The target is a GlcNAc-PI de-N-acetylase from Chloroflexota, or possibly one domain of that protein.

Target sequence: MNETYIPQCAVLIYAHPDDIEFSAGGTAAKWAQNGSQVFFVIITDGNVGSHEEGMTADRLIETRRNEQRAAAEIIGAKECIFLGYHDGLLQPTLELRKELVRLIRRYKPNVVVCGDPTNFFPSETRINHPDHRAAATAALDATFPAAEMPLLYPDMEAEGLTPHKVNYVYVSNPTDEANFYVDTSDSIDYKIQALRKHSSQLGDWDPEEPIKAWNRDTGKKVGFQYAERFLRITLKEPEIESEAGQANE

Starting binder, a nanobody (VHH): QVQLQESGGGLVQAGGSLRLSCAASGSNFVILKNGWYRQAPGKEREQVAGILNDGKTNYADSVKGRFTISRDNDTVYLQMNSLKPEDTAVYYCAALVLPDIMSFEFEDYWGQGTQVTVSS

Here is the predicted structure of the unmutated complex.
Amino acid sequence: MNETYIPQCAVLIYAHPDDIEFSAGGTAAKWAQNGSQVFFVIITDGNVGSHEEGMTADRLIETRRNEQRAAAEIIGAKECIFLGYHDGLLQPTLELRKELVRLIRRYKPNVVVCGDPTNFFPSETRINHPDHRAAATAALDATFPAAEMPLLYPDMEAEGLTPHKVNYVYVSNPTDEANFYVDTSDSIDYKIQALRKHSSQLGDWDPEEPIKAWNRDTGKKVGFQYAERFLRITLKEPEIESEAGQANE
Amino acid sequence: QVQLQESGGGLVQAGGSLRLSCAASGSNFVILKNGWYRQAPGKEREQVAGILNDGKTNYADSVKGRFTISRDNDTVYLQMNSLKPEDTAVYYCAALVLPDIMSFEFEDYWGQGTQVTVSS
């Protein structure tokens, strides 16, 4: 378990606005504060009004995007990418996979962060949102094997988007026991402040006590004051780029 | 689902001590707060002591210095010292639970209650 690993570049791929902050906001903030280039990919438009009418849908989409950008600024993310899929209707299509491959090849992340597509039942009283499972499926399929396959997308090669092998995938809320803990003791306040930017979703609910309680309980397992946990999948160990290699230029 | 199970009540002479326990059971939950409440006949239920997830405690003025709330994992305790006849009541443990961080729903759970009787 490498709690001190700081990637050069990370892409976080989730279904709805606020998913990143809940799932990995402390980790994203820690990475950004330690020099990582962090990118947020939000697949759906976030229109979650179960009782809202169509005229308010476009305004809610704009509001939620502005909230997500404000949260990303608190965390220190470089960019939010919105793919505009319909909230509640997401499927892990080949078109979505190709869009995600394009983003992975553009940003060349060391780390991709996403949910667990196999986590159907987070508790005895909950079914995981189908958009969460679809987003996770698409992110994993885009990461491996699609992003690595030189012949799969010849049009991307022509655009200069060359194959890319990600080092690690961090899977949040995994079905299986998490095997990797990130010390978020110094970044949890950024997570909380970023969550507060999602006021259209939170209403009167304040995230400080619930988030601290959850992340404190997680941290106890590994001796941190606060932690976030993941299933970390190693696709390729990071390679050390030598100064000698760069000097030959 | 969380279930709360109380123990430790009974009859005690004034000046004596009792220790109440409340064990929480279930899976995939985080307790945000625990509390001990009491209800004497003909009176409203009142909070006696509370403890937050971070360990901060609070007490009703009537029990400060005599009662101590503590928590060890999913079991909460109420140590009651220097008991007085006016402490006679049914004591309830309560927990505010966060079953899933993504849901924003808090759930209140209550024990069945345990009788504490302090004789003069």
């Amino acid at each position: 378990m490498n709690e001190t690993y700081i990637p050069q570049c990370a892409v976080l791929i989730y279904a709805h606005p606020d998913d990143i902050e809940f799932s990995a906001g402390g980790t994203a903030a820690k990475w950004a504060q330690n020099g990582s280039q962090v990118f947020f990919v939000i697949i759906t438009d976030g229109n979650v009004g179960s009782h809202e009418e169509g005229m308010t849908a476009d305004r809610l989409i704009e509001t939620r995007r502005n909230e997500q950008r404000a949260a990303a600024e608190i965390i220190g993310a470089k960019e939010c990418i919105f793919l505009g899929y319909h909230d509640g209707l997401l499927q892990p299509t080949l078109e979505l996979r190709k869009e995600l491959v394009r983003l992975i090849r553009r940003y060349k992340p060391n780390v991709v962060v996403c949910g667990d597509p196999t986590n159907f039942f987070p508790s005895e009283t909950r079914i995981n949102h189908p958009d969460h499972r679809a987003a996770a499926t698409a992110a994993l399929d885009a990461t491996f094997p699609a992003a690595e396959m030189p012949l799969l997308y010849p049009d991307m090669e022509a655009e200069g988007l060359t194959p890319h092998k990600v080092n690690y995938v961090y899977v949040s809320n995994p079905t299986d026991e998490a095997n990797f803990y990130v010390d978020t003791s110094d970044s949890i306040d950024y997570k909380i402040q970023a969550l507060r930017k999602h006021s259209s979703q939170l209403g009167d609910w304040d995230p400080e006590e619930p988030i601290k309680a959850w992340n404190r309980d997680t941290g106890k397992k590994v001796g941190f004051q606060y932690a976030e946990r993941f299933l970390r999948i190693t696709l390729k160990e990071p390679e050390i780029e030598s100064e000698a290699g760069q000097a030959n230029e | 689902q969380v279930q709360l199970q109380e123990s430790g009540g009974g009859l005690v002479q004034a000046g004596g001590s009792l220790r109440l326990s409340c064990a929480a059971s279930g899976s995939n939950f985080v307790i945000l707060k625990n509390g001990w409440y009491r209800q004497a006949p003909g009176k409203e239920r009142e909070q006696v002591a509370g403890i937050l997830n971070d360990g901060k405690t609070n007490y009703a003025d009537s029990v400060k210095g005599r009662f101590t709330i503590s928590r060890d994992n999913d079991t909460v305790y109420l140590q009651m010292n220097s008991l007085k006849p006016e402490d006679t009541a049914v004591y309830y443990c309560a927990a505010l639970v966060l079953p899933d961080i993504m849901s924003f729903e808090f759930e209140d759970y209550w024990g069945q209650g345990t009788q504490v009787t302090v004789s003069s």

The site includes a helical stretch of the target from Glu209 to Asp217, the nearby Leu202 and Trp205, a helix carrying Asp19, Phe22 and Ser23, and a polar loop from Ser123 to Arg126. Both chains are numbered sequentially, so nanobody positions follow no antibody scheme. All structures and changes in binding come from computational prediction, with nothing measured at the bench. Each variant is compared with the parent sequence, meaning the best design up to that point.

The first variant has threonine in place of Leu52, glycine in place of Phe104 and isoleucine in place of Phe106. Leu52, in CDR2, has no steady contact with the target. In CDR3, Phe104 rests against the target's Phe22, Leu202 and Trp205, and Phe106 against Trp205 and Pro210. Computed binding goes down, and the parent sequence stays. The variant cannot be placed on the target with confidence. Stripping a side chain out of a hydrophobic patch, as glycine does at 104, is a plausible cause, but the three substitutions are not separated here.

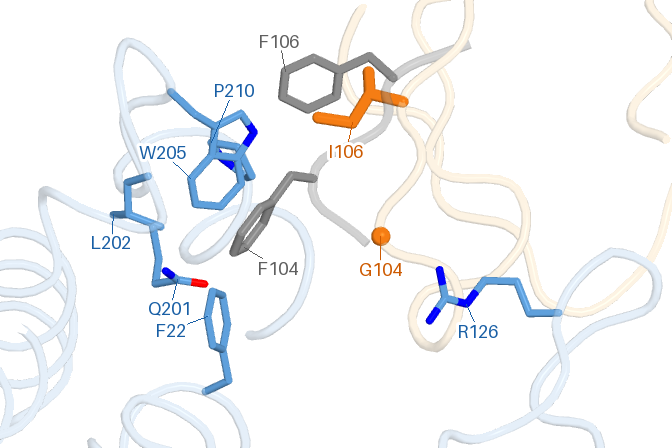
Glycine in place of Phe104 and isoleucine in place of Phe106, laid onto the parent's pose near Phe22, Leu202, Trp205 and Pro210, with old side chains gray, new ones orange and target residues blue. In every panel, a dashed line is a polar contact in that particular model; the discussion ignores those that don't recur across predictions.

Isoleucine in place of Phe106 is next tried alone, replacing the ring that lies on the target's Trp205 and Pro210. Computed binding holds about level, so the substitution is not kept. The isoleucine only grazes Trp205, and the binder's Leu98 loses contact with Trp214. The ring appears dispensable here, which suggests that the previous variant's drop involves position 52 or 104.

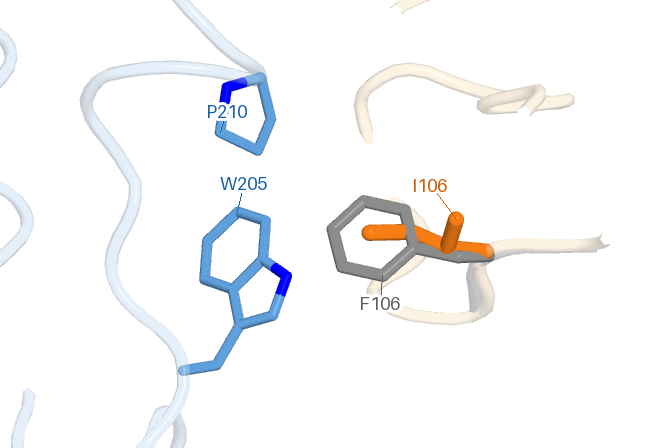
Isoleucine in place of Phe106, beside the target's Trp205 and Pro210.

Another variant puts isoleucine in place of Leu98, a CDR3 residue seated against the target's Pro210 and Trp214. Computed binding goes up, and this becomes the parent sequence. Ile98 touches the same two residues, while the binder's Gln1 gains a backbone hydrogen bond to Glu124. The local contacts do not explain the gain, though branching closer to the backbone may steady the loop or fit the rings more snugly.

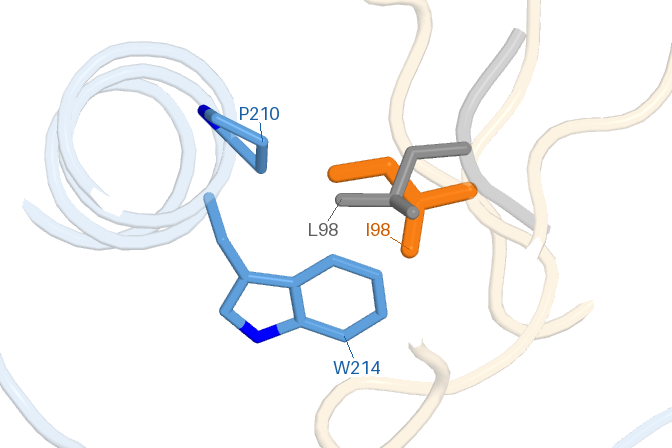
Isoleucine in place of Leu98, with the target's Pro210 and Trp214.

Three CDR3 substitutions come together: arginine in place of Pro99, threonine in place of Ile101 and histidine in place of Tyr109. Pro99 skims the target's Ser123, Thr125 and Arg126, Ile101 leans on Trp214, and Tyr109 has no lasting contact. Computed binding is essentially unchanged, and none of the three is carried forward. Arg99 meets Ser123 and forms a salt bridge with Glu124, Thr101 still touches Trp214, and His109 stays clear of the target. The salt bridge may be worth little in water, or may offset the loss of nonpolar surface at 101.

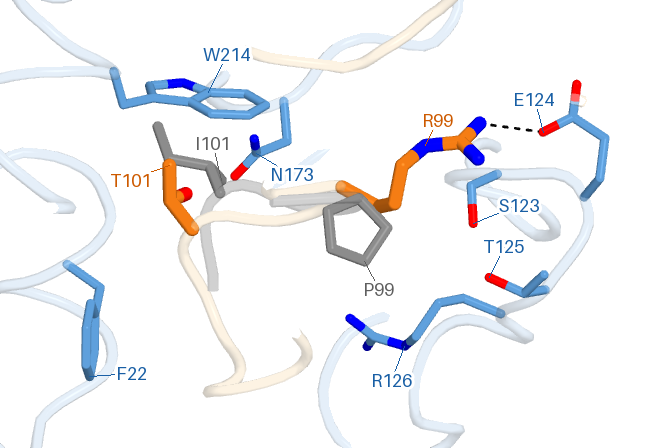
Threonine in place of Ile101 and arginine in place of Pro99, near the target's Trp214 and the Ser123 to Arg126 loop.

Leucine in place of Phe104 alters the residue that contacts the target's Phe22, Leu202 and Trp205 and makes a backbone hydrogen bond to Trp205. Up goes computed binding, giving a new parent sequence that carries Ile98 and Leu104. The leucine keeps Leu202 and Trp205 but loses Phe22 and the hydrogen bond, so added contact is not the explanation. A smaller side chain that is still hydrophobic may sit more comfortably in this patch.

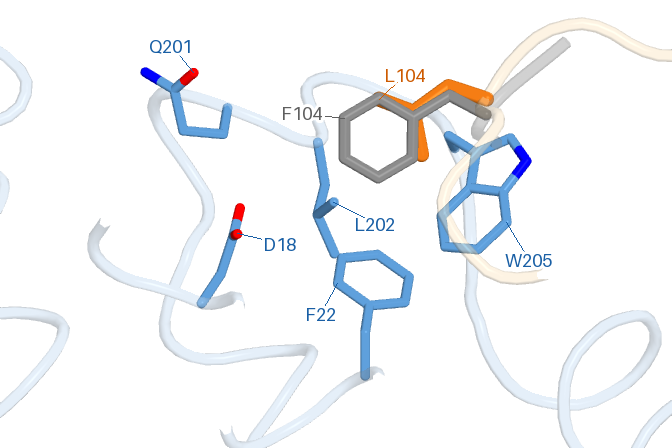
Leucine in place of Phe104, among the target's Phe22, Leu202 and Trp205.

The next variant combines tryptophan in place of Asn53, leucine in place of Pro99 and arginine in place of Glu107. Asn53, in CDR2, touches the target's Ala213 and hydrogen bonds to Arg216 and Asp217. Pro99 brushes the polar loop and Trp214, and Glu107 hydrogen bonds to Thr125. With these three, computed binding goes up, and all join the parent sequence.

Trp53 lies across Lys212, Ala213 and Arg216, with a backbone hydrogen bond to Arg216. Leu99 has only a glancing contact with Trp214, and Arg107 has no steady partner. Elsewhere, the binder's Ile101 picks up Pro210 and Leu104 reaches Phe22, while Met102 leaves Asp19 and His132, and Gln1 loses its side-on contact with Glu124. An indole ring suits the long carbon stems of lysine and arginine, which could explain the gain, but no substitution can be credited alone.

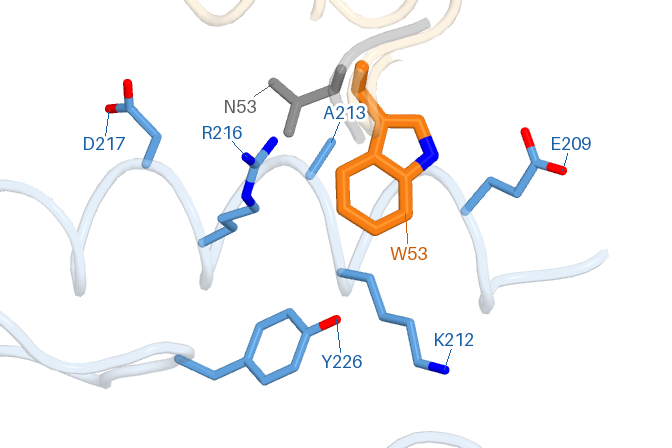
Tryptophan in place of Asn53, by the target's Lys212, Ala213, Arg216 and Asp217.

Methionine in place of Leu52 changes a CDR2 residue that only just reaches the target's Glu209. There is no real shift in computed binding, and leucine stays. Methionine makes the same faint contact, probably because neither nonpolar side chain has much to offer a carboxylate at the rim of the site.

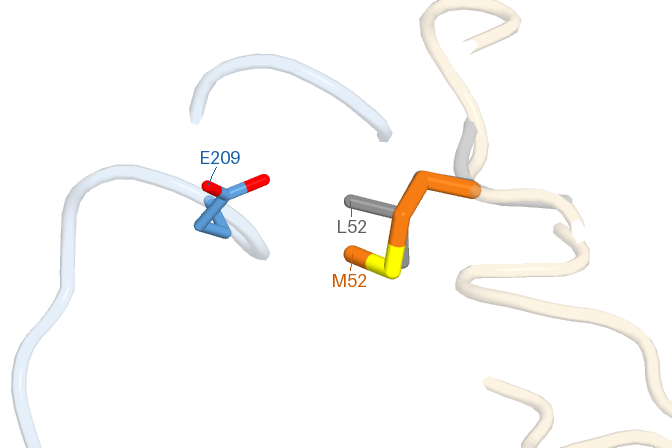
Methionine in place of Leu52, near the target's Glu209.

Threonine in place of Ile98 returns to the position against the target's Pro210 and Trp214. Computed binding goes down sharply, and the parent sequence keeps its isoleucine. Thr98 retains Trp214 but not Pro210. The binder's Leu32 also loses Glu209, although Met102 regains Asp19. Threonine branches as isoleucine does, but it is shorter and carries a hydroxyl, so it likely underfills a spot that favors nonpolar surface.

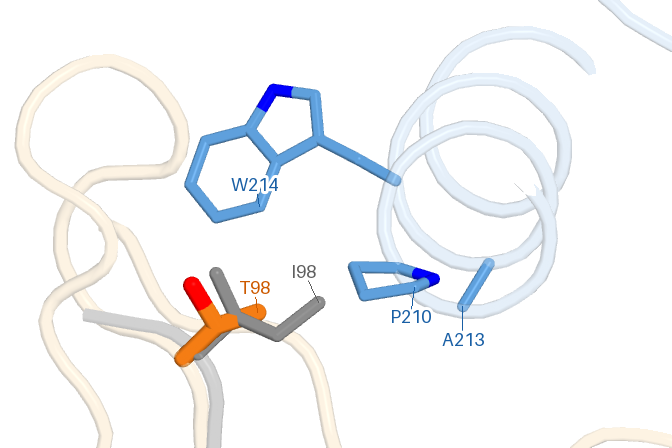
Threonine in place of Ile98, with the target's Pro210, Ala213 and Trp214.

A further variant has glutamate in place of Asp100, leucine in place of Phe106 and tyrosine in place of Arg107. Asp100 forms a salt bridge with the target's Arg126, Phe106 covers Trp205 and Pro210, and Arg107 has no regular contact. The set sends computed binding down and is dropped. Glu100 keeps the salt bridge and adds Pro122, and Tyr107 hydrogen bonds to Thr125, but Leu106 no longer holds on to the target. The binder's Ile101 loses Pro210, while Met102 gains Asp19 and Leu104 gains Leu202. Thinner coverage of Pro210 may contribute, but isoleucine at 106 was tolerated earlier, so the cause is uncertain.

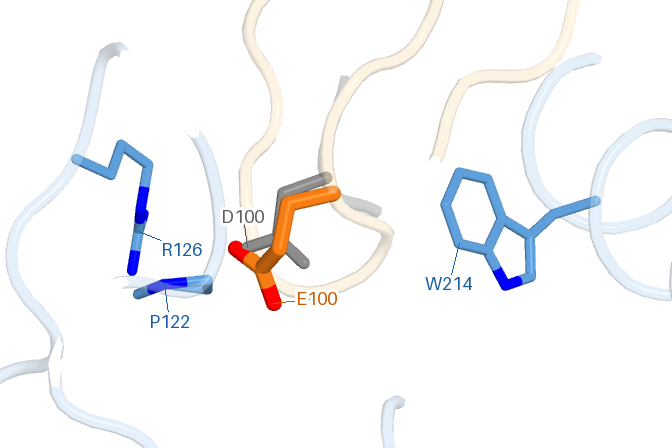
Glutamate in place of Asp100, near the target's Pro122, Arg126 and Trp214.

Tryptophan in place of Ile98 brings a large ring to the contact with the target's Pro210 and Trp214. Computed binding goes down, leaving the parent sequence as it is. Trp98 touches both and extends to Phe22, Trp205 and Ile211, but other binder residues shift. Ile101 loses Pro210, Leu32 loses Glu209, and Gln1 trades its hydrogen bond to Glu124 for simple contact. Trp53 gains a hydrogen bond to Glu209, while Asp54 comes close to that same acid, pairing like charges. The ring seems too bulky, making its extra contacts by displacing its neighbors.

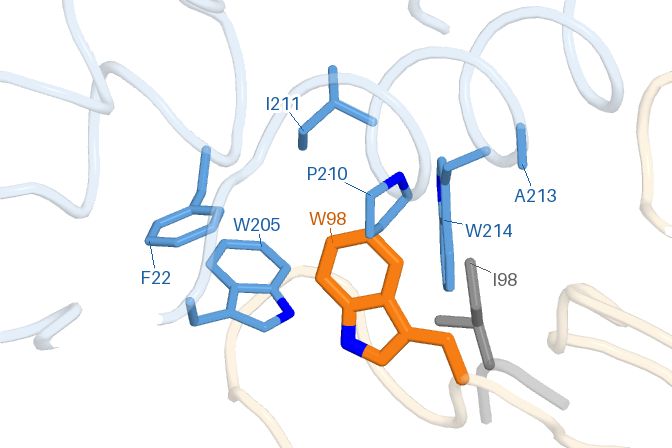
Tryptophan in place of Ile98, among the target's Phe22, Trp205, Pro210, Ile211 and Trp214.

Valine in place of Ile98, glycine in place of Asp100 and arginine in place of Ile101 are tried as a group. In the parent sequence, Ile98 meets the target's Pro210 and Trp214, Asp100 pairs with Arg126, and Ile101 nestles against Pro210, Ile211 and Trp214. Computed binding goes down steeply, and the variant is set aside. No reliable placement on the target emerges. The substitutions shorten one hydrophobic side chain, remove a salt bridge and bring a charge to a nonpolar surface, and any or all of these could be responsible.

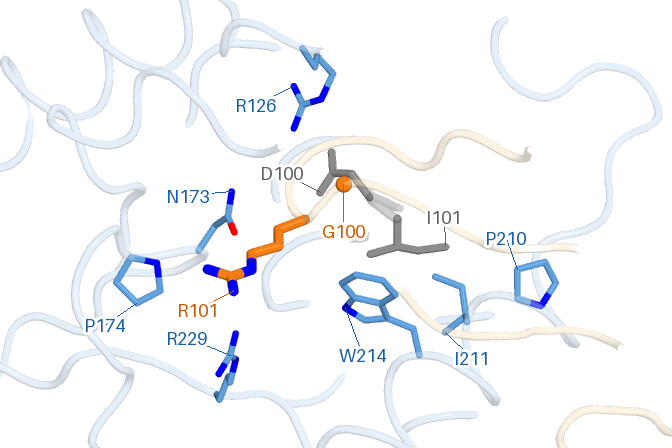
Arginine in place of Ile101 and glycine in place of Asp100, laid onto the parent's pose near the target's Arg126, Pro210, Ile211 and Trp214.

Arginine in place of Trp53 replaces the ring spanning the target's Lys212, Ala213 and Arg216. The result is a large step down in computed binding, and tryptophan stays. Of those three, Arg53 rests only on Ala213, and its positive charge sits close to Arg216 and Lys220. The binder's Asp100 also loses some contact with Arg126. Charge repulsion and the loss of a broad, flat surface probably both count.

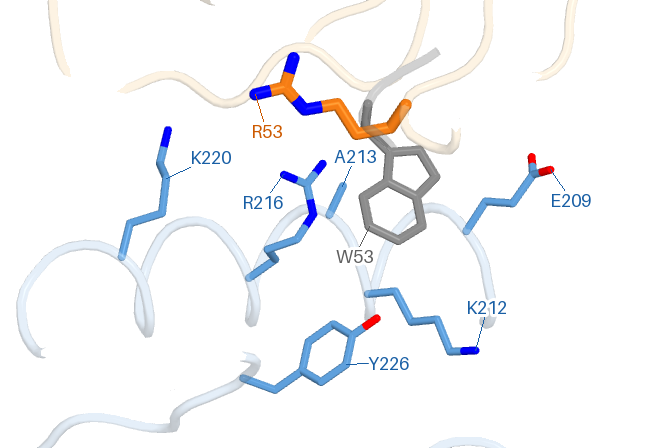
Arginine in place of Trp53, near the target's Lys212, Ala213, Arg216 and Lys220.

Glycine in place of Ser103 removes a CDR3 side chain from a position that touches and hydrogen bonds to the target's Arg126. Computed binding stays about where it was, and serine remains. Gly103 is left with marginal contact to Arg126. The hydrogen bond seems to add little, perhaps because the arginine already has acidic partners on the binder.

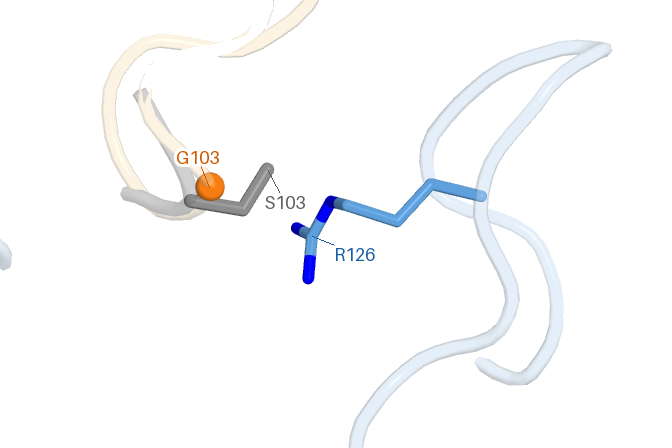
Glycine in place of Ser103, beside the target's Arg126.

Tyrosine in place of Ile101 changes the residue lying on the target's Pro210, Ile211 and Trp214. This takes computed binding down, and isoleucine is retained. Tyr101 keeps Ile211 and Trp214, adds Phe22, and hydrogen bonds to Lys191 and the Phe22 backbone, but gives up Pro210. The binder's Tyr109 also gains a hydrogen bond to Glu124. The new bonds may not repay the cost of burying a hydroxyl and fitting a long, rigid ring where a compact side chain sat.

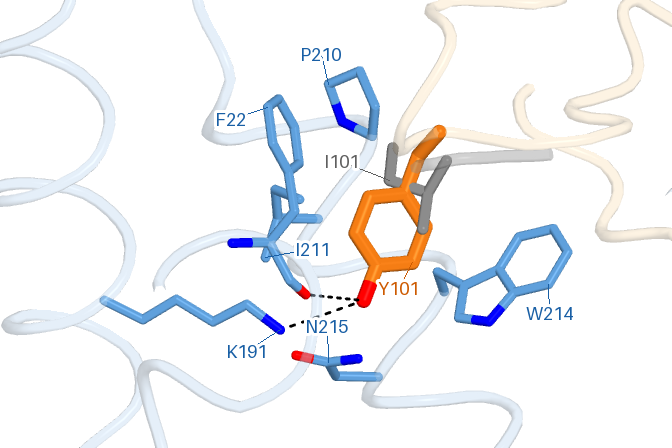
Tyrosine in place of Ile101, among the target's Phe22, Lys191, Pro210, Ile211 and Trp214.

The best design overall is the variant that introduced Trp53, Leu99 and Arg107 on top of Ile98 and Leu104. Its computed binding is far above that of the starting nanobody, and the modelled interface is of moderate confidence.

Final sequence: QVQLQESGGGLVQAGGSLRLSCAASGSNFVILKNGWYRQAPGKEREQVAGILWDGKTNYADSVKGRFTISRDNDTVYLQMNSLKPEDTAVYYCAALVILDIMSLEFRDYWGQGTQVTVSS

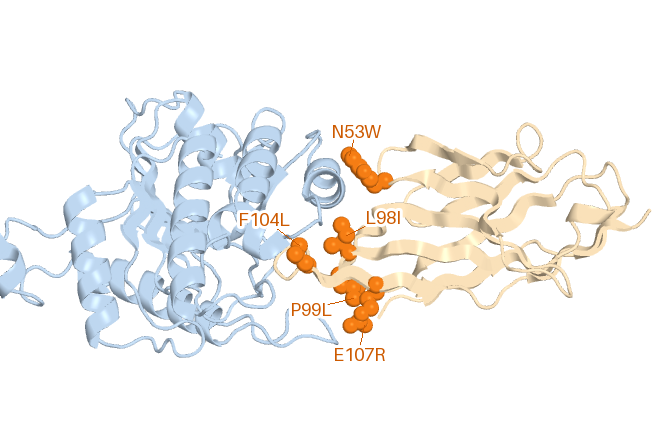
The whole final complex, with the target in pale blue, the binder in pale orange and the side chains that differ from the start as orange spheres.

Against this target, the predictions favor a CDR3 that covers the hydrophobic surface with medium-sized aliphatic side chains. That means isoleucine at binder positions 98 and 101 against the target's Pro210 and Trp214, and leucine at 104 against Phe22 and Trp205. Position 98 looks especially particular about size and polarity. In CDR2, they favor tryptophan at 53 over the stems of Lys212 and Arg216, although its advantage over asparagine is never isolated. The binder's Asp100 and Glu105 form salt bridges with the target's Arg126, and Val30, Leu32 and Met102 add further contact, but none of these is tested alone. Positions 52, 103 and 106 each tolerate the one single substitution tried there.

The predictions argue against a small polar residue at 98, bulky aromatics at 98 or 101, and a positive charge at 53 facing Arg216 and Lys220. Extra contacts and hydrogen bonds are a poor guide in themselves, and a close nonpolar fit around Pro210 and Trp214 appears to matter more.